# Fitting an antibody to a Neisseria phage associated protein

A methionine, exposed on a strand and flanked by other nonpolar residues, lay at the heart of this site on a phage associated protein from Neisseria. The binder was an antibody Fv. All structures were computed, and every verdict on binding was a prediction rather than a measurement.

Target: MNELISRINRFGARAKDEQSLLLKVGEICRDAAATWTTRKSESINHTAFTFTVKKDGLKEKVMIVL

Starting design: VH: QVQLQESGPGLVKPSETLSLTCTVSGGSVNPNKNSWGWIRQPPGKGLEWIGSIYIRGFTLYNPSLKSRVTISVDTSKNQFSLKMNSMTAADTAVYYCARYGVLGASGNVEIFLDDVDYWGQGTLVTVSS VL: QSALTQPPSVSGAPGQRVAISCTGSSALNFEDMNFHWYQQLPRTAPKLLIYGDNRRPSGVPDRFSGSQSGTSASLVITGLQPEDEADYFCQSFDSNSFSHVFGTGTKVTVL

In silico complex, binder last:
């Protein structure tokens, strides 16, 4: 779990657009045999995604703000 | 060691705007480090989330309050604030400022637990003519 | 509005076990939610008691425990003490509405 979240964190910190973010998080989770869900919220200035990542009975939440 | 202290008026007239400030000590208010919120409790009733501010200044508001609420941060004073327009008697409550639990934040990313790990002591706001 | 429902009150004698349920509506995505619990002593601010379903902050006695199963979260107090008489709230974040949700609250009475 920690390595998986660290990879998402490193990519998310540089993410610039929705499409590349979703593709890369999906790829990272697939490589780690993890499942994930996402939800999007928009404001005037930003778009936020929450990702719920599950592996081996653990779940972690990551918010990425574009 | 983190301490939160609400300040602002205890009495507000109907239709006026409430302005509250939370002063943070023992930590940084910077939304790239910590996430902050406002929660209220009408006398003898339950807790109601008002809104929150997260990484990059992204804000969420309770949908029932969203049209009249603004949350902001002043990093130079290490404070965050609540502005709530069009106050009515139904808005009489104890108002708490809050810090959310965060496992880490960097760039665009926040790993969050969404619990409130520190509460202010609360300030009663009464809406009355 | 999504609500988390708790029993209005529970009671027990000193030394007994009490449990408080926190049940969500079908609109909530419970599997993606972590549940937190707060103790509110009379005329004081709430205090974090349990976070991440079952984790205790430093200084919280081990007689407090939490769990989640299905569409319900639970707080258990064993060895009930007179100082445990307080209001207890569950809380989570609903990703569908992007909202923090508090439970309706439970008063624990020590007999």
């Amino acid at each position: 779990m920690n390595e998986l979240i660290s990879r998402i964190n490193r990519f998310g910190a540089r993410a610039k657009d929705e499409q590349s973010l979703l593709l890369k998080v999906g790829e990272i989770c697939r490589d780690a045999a993890a499942t994930w869900t996402t939800r999007k919220s928009e404001s005037i200035n930003h778009t936020a995604f929450t990702f719920t990542v599950k592996k081996d009975g653990l779940k972690e939440k990551v918010m990425i703000v574009l | 060691q983190v301490q939160l202290q609400e300040s602002g008026p205890g009495l507000v007239k109907p239709s006026e705007t409430l302005s509250l400030t939370c002063t943070v000590s023992g930590g940084s208010v910077n939304p790239n480090k910590n996430s902050w919120g406002w929660i209220r409790q009408p006398p003898g009733k339950g807790l109601e989330w008002i809104g929150s501010i997260y990484i990059r200044g992204f804000t969420l508001y309770n949908p029932s309050l969203k049209s009249r609420v603004t949350i902001s941060v002043d990093t130079s004073k290490n404070q965050f604030s609540l502005k709530m327009n069009s106050m009515t008697a139904a808005d009489t409550a104890v108002y708490y400022c809050a810090r959310y639990g965060v496992l880490g934040a960097s760039g665009n990313v926040e790993i969050f637990l969404d619990d409130v790990d520190y509460w202010g002591q609360g300030t009663l706001v009464t809406v009355s003519s | 509005q999504s609500a988390l429902t708790q029993p209005p009150s529970v009671s027990g004698a000193p030394g007994q076990r009490v449990a408080i349920s926190c049940t969500g509506s079908s609109a909530l995505n419970f599997e993606d939610m972590n549940f937190h619990w707060y103790q509110q002593l009379p005329r004081t601010a709430p205090k974090l008691l349990i976070y991440g379903d079952n984790r205790r902050p430093s200084g919280v006695p081990d007689r407090f425990s939490g769990s989640q199963s299905g569409t319900s979260a639970s707080l258990v107090i064993t060895g009930l003490q007179p100082e445990d008489e307080a209001d207890y709230f569950c809380q989570s974040f609903d990703s569908n509405s992007f909202s923090h949700v508090f439970g309706t609250g439970t008063k624990v009475t020590v007999l």

Antibody residues are marked HC (heavy chain) or LC (light chain) and numbered sequentially along each chain; unmarked residues are the target's. At the start, CDR-H3 paired its backbone with that methionine, M63, and with K61 and V65. CDR-H2 covered the patch around A48, while the light chain reached R39, K54 and K59.

## Round 1: HC F58G + HC V109I

HC F58G + HC V109I appeared to impair predicted binding. HC F58 had rested on S41, S43, A48 and V65, and HC V109 on N9, G12, A13 and I64. The variant could not be placed reliably, and neither mutation could be blamed alone. The starting design remained the running best.

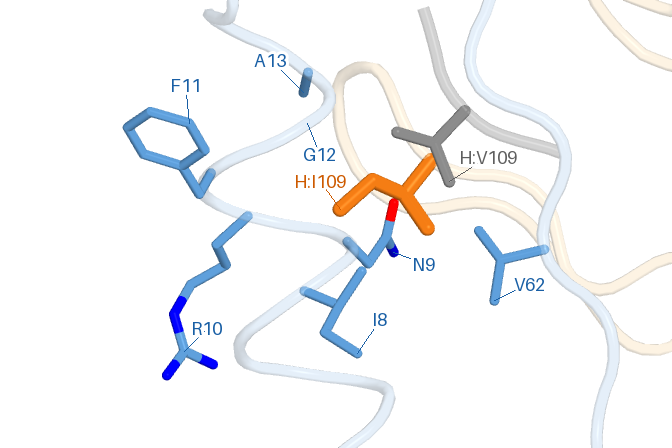
HC V109I overlaid on the earlier pose near N9, G12 and A13, with the old side chain gray, the new one orange and target residues blue. Throughout, dashed lines are the polar contacts of just the one model drawn; the text goes by what most predictions agree on, which may be fewer bonds.

## Round 2: HC F58D

The computed outcome of HC F58D was a loss of binding, and it was discarded. No dependable binding arrangement emerged. Burying a charge where the ring had covered nonpolar A48 and V65 was probably costly.

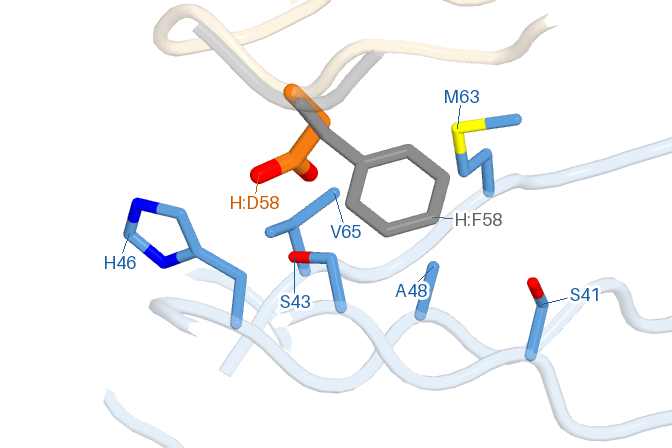
HC F58D overlaid on the earlier pose beside S41, S43, A48 and V65.

## Round 3: HC N108R

When HC N108R was introduced, predicted binding improved, giving a new running best. Like asparagine, this CDR-H3 arginine touched A13 and V65 and hydrogen-bonded to the backbones of A15 and V65, though a bond to G12 was absent here. These contacts did not explain the gain.

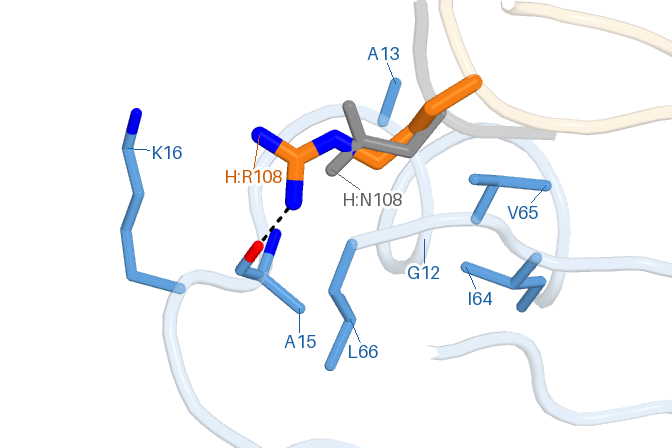
HC N108R beside G12, A13, A15 and V65.

## Round 4: HC L103F + HC E110L

HC L103F + HC E110L appeared to improve modelled binding greatly, and both CDR-H3 mutations were carried forward. HC F103 only grazed E60, as leucine had. HC L110 kept the backbone hydrogen bond with M63 and now also packed against it, while HC F58 gained contact with E42 and H46. Leucine plausibly suited the methionine better than charged glutamate had, but the two mutations were not separated.

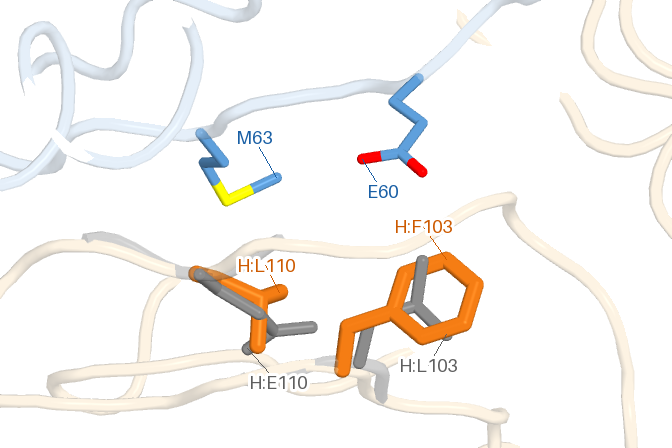
HC L103F + HC E110L with E60 and M63.

## Round 5: HC R108N

The predicted outcome of the reversion HC R108N was a large loss of binding, so arginine stayed. Asparagine made the same hydrogen bonds to G12, A15 and V65 but no longer packed against V65, and HC F58 lost E42 and H46. The longer arginine may have helped seat the wider interface.

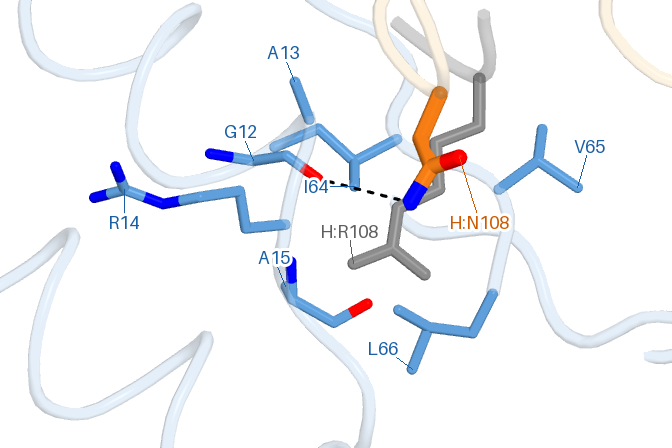
HC R108N beside G12, A15 and V65.

## Round 6: HC F58L

When HC F58L was introduced, computed binding was essentially unchanged, and the running best kept phenylalanine. Leucine held on to H46, A48 and M63 but gave up S41, E42, S43 and V65, while nearby HC L60 picked up S41. A smaller hydrophobic side chain apparently sufficed.

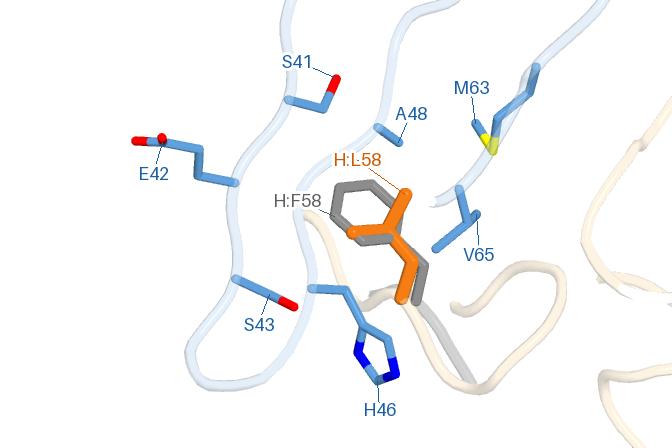
HC F58L among S41, H46, A48, M63 and V65.

## Round 7: HC F112N

HC F112N appeared to weaken predicted binding and was set aside. The CDR-H3 phenylalanine had lain across T50, K61, V62 and M63. Asparagine preserved only the backbone hydrogen bond with K61, suggesting that strand pairing needed support from side-chain packing.

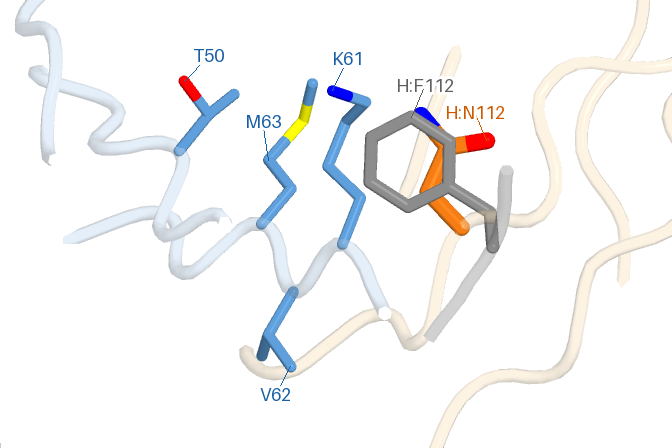
HC F112N with T50, K61, V62 and M63.

## Round 8: HC V109Y

The modelled outcome of HC V109Y was a large loss of binding, and valine was retained. Valine had nestled between I64 and the helix bearing N9, G12 and A13. Tyrosine merely brushed N9 and R10, and HC F58 came away from S41, E42 and S43. The ring was probably too large and displaced the antibody.

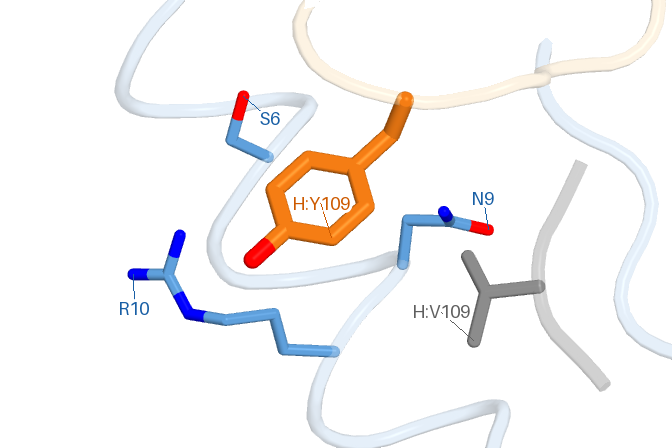
HC V109Y near S6, N9 and R10, with the old binder overlaid on the new pose.

## Round 9: HC L110N

When HC L110N was introduced, predicted binding was greatly weakened, so leucine stayed. Leucine had both packed against M63 and paired with its backbone, whereas the variant had no trustworthy placement. Since the two side chains are similar in size, polarity was the likelier problem.

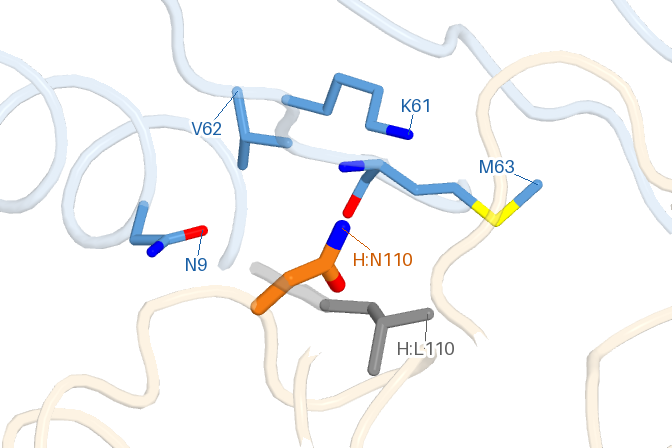
HC L110N near K61, V62 and M63.

## Round 10: HC L110F

HC L110F appeared to impair computed binding severely and was rejected. Phenylalanine kept both the backbone bond and the packing with M63, so local contacts did not account for the loss. Farther off, HC F58 lost S41, E42 and S43, hinting that the extra bulk disturbed the overall fit.

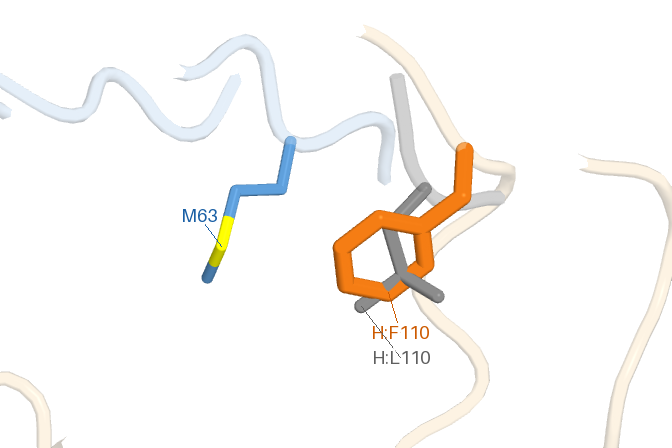
HC L110F beside M63.

## Round 11: LC D32L

The predicted outcome of LC D32L was a gain in binding, and it joined the running best. This CDR-L1 position traded a salt bridge with K54 for packing against T35, T37 and K54, while HC F103 settled against E60. Threonine methyl groups and the lysine's hydrocarbon stem offer nonpolar surface, and covering it may have been worth more than the ion pair, especially as LC E31 still paired with K54.

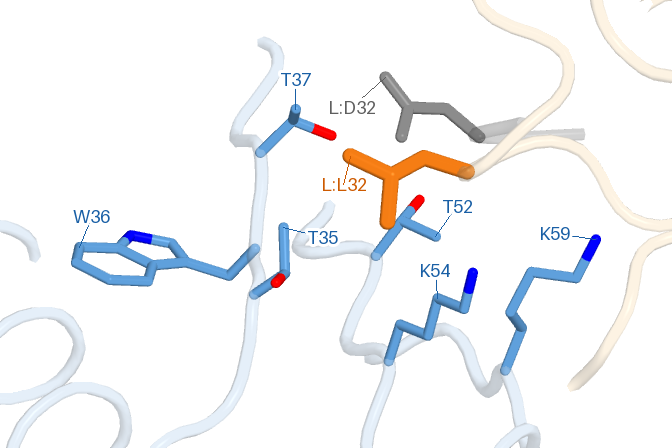
LC D32L with T35, T37 and K54.

## Round 12: HC V109Y

When HC V109Y was introduced into the updated running best, modelled binding again fell sharply, and valine stayed. This time tyrosine reached N9 and A13 but missed valine's contacts with G12 and I64, and HC R108 lost its hydrogen bond to G12. Crowding again seemed the likely cause.

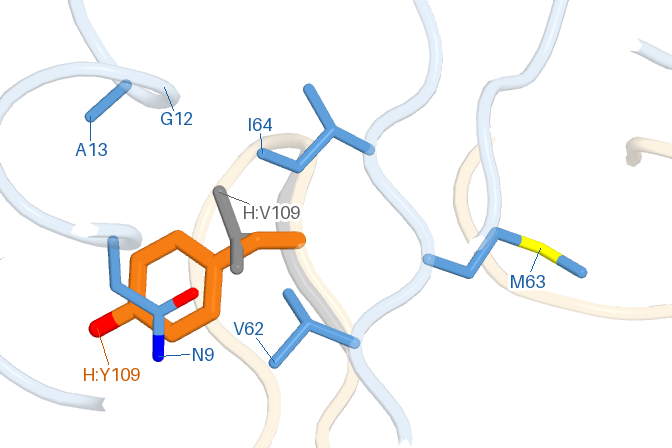
HC V109Y among N9, G12, A13 and I64.

## Round 13: HC R56D + HC F58N

HC R56D + HC F58N appeared to impair predicted binding greatly, and neither was kept. HC R56 had leaned on V65, and HC F58 had covered a broad patch including H46, A48, M63 and V65. The variant could not be positioned with confidence. The charge reversal, the loss of hydrophobic cover or both could have been responsible.

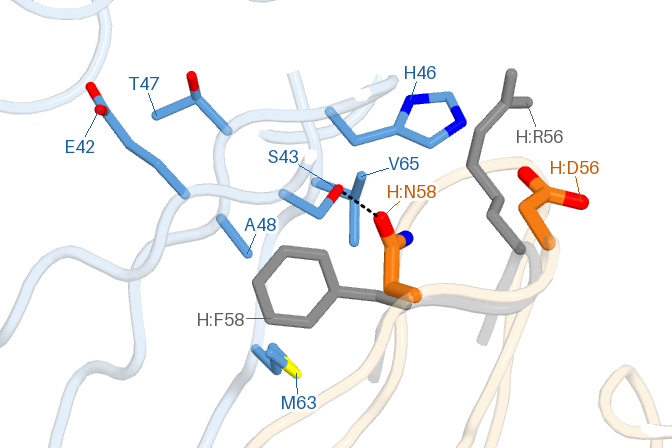
HC R56D + HC F58N near H46, A48, M63 and V65.

## Round 14: HC F112L

The computed outcome of HC F112L was a large loss of binding, leaving the running best unchanged. Leucine kept the backbone bond with K61 and packed against K61 and M63, but fell short of T50 and V62. Together with round 7, this suggested that the position needed the ring's breadth, which hydrophobicity alone could not replace.

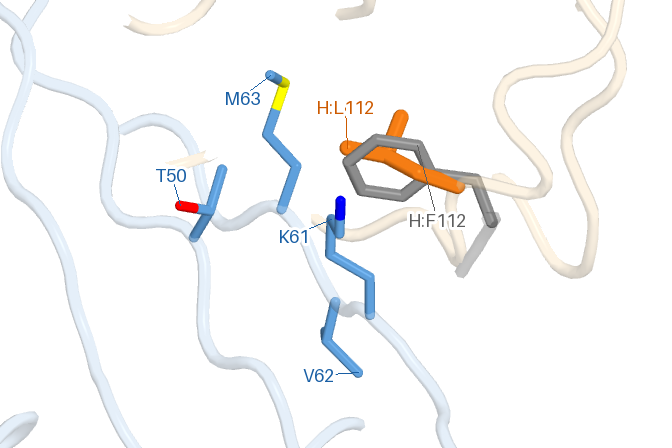
HC F112L with T50, K61, V62 and M63.

## Round 15: HC F58S + LC S95Q

When HC F58S + LC S95Q was introduced, predicted binding was much weakened, and the pair was dropped. No reliable complex emerged. LC S95, in CDR-L3, had only skimmed R39, so removing the extensively packed HC F58 ring was the more plausible cause, although this round did not isolate it.

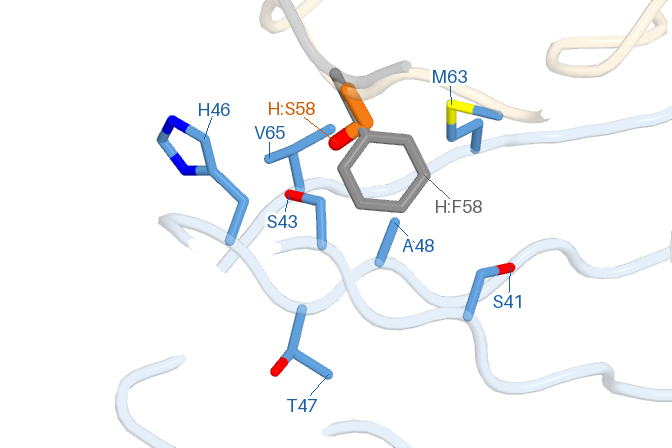
HC F58S overlaid on the earlier pose near S41, H46, A48 and V65.

## What the predictions favored

The overall best design carried HC L103F + HC N108R + HC E110L + LC D32L and was predicted to bind far better than the start, with a confidently modelled interface.

Final design: VH: QVQLQESGPGLVKPSETLSLTCTVSGGSVNPNKNSWGWIRQPPGKGLEWIGSIYIRGFTLYNPSLKSRVTISVDTSKNQFSLKMNSMTAADTAVYYCARYGVFGASGRVLIFLDDVDYWGQGTLVTVSS VL: QSALTQPPSVSGAPGQRVAISCTGSSALNFELMNFHWYQQLPRTAPKLLIYGDNRRPSGVPDRFSGSQSGTSASLVITGLQPEDEADYFCQSFDSNSFSHVFGTGTKVTVL

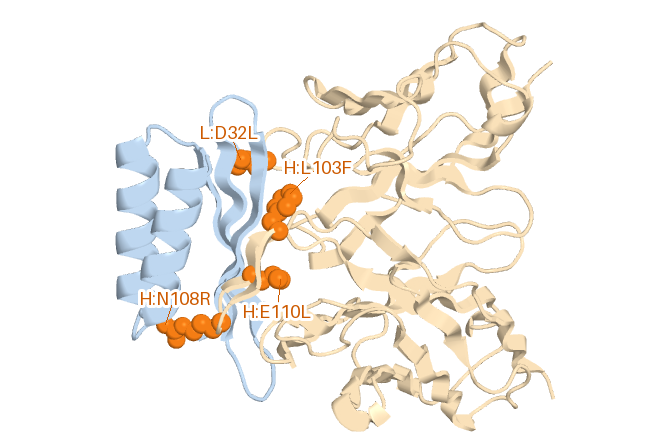
The final complex, with the target pale blue, the binder pale orange and side chains that differ from the start as orange spheres.

The predictions favored a CDR-H3 that paired its backbone with K61, M63 and V65 and carried well-sized side chains: long arginine at HC 108, compact valine against the helix at HC 109, leucine against M63 at HC 110, and a phenylalanine reaching T50 and V62 at HC 112. The separate value of HC F103 remained unknown.

Around this core, they favored a hydrophobic residue at HC 58, either phenylalanine or leucine, and leucine at LC 32. Salt bridges from HC D114 to K61, LC E31 to K54, LC D53 to K59 and LC R55 to E60 completed the modelled interface, though none was tested.

The choices to avoid were bulky rings at HC 109 or HC 110, polar residues at HC 110, smaller residues at HC 108 or HC 112, and aspartate at HC 58, probably along with other polar or tiny residues there. In these predictions, hydrophobic surface helped only where its size and shape fitted the target.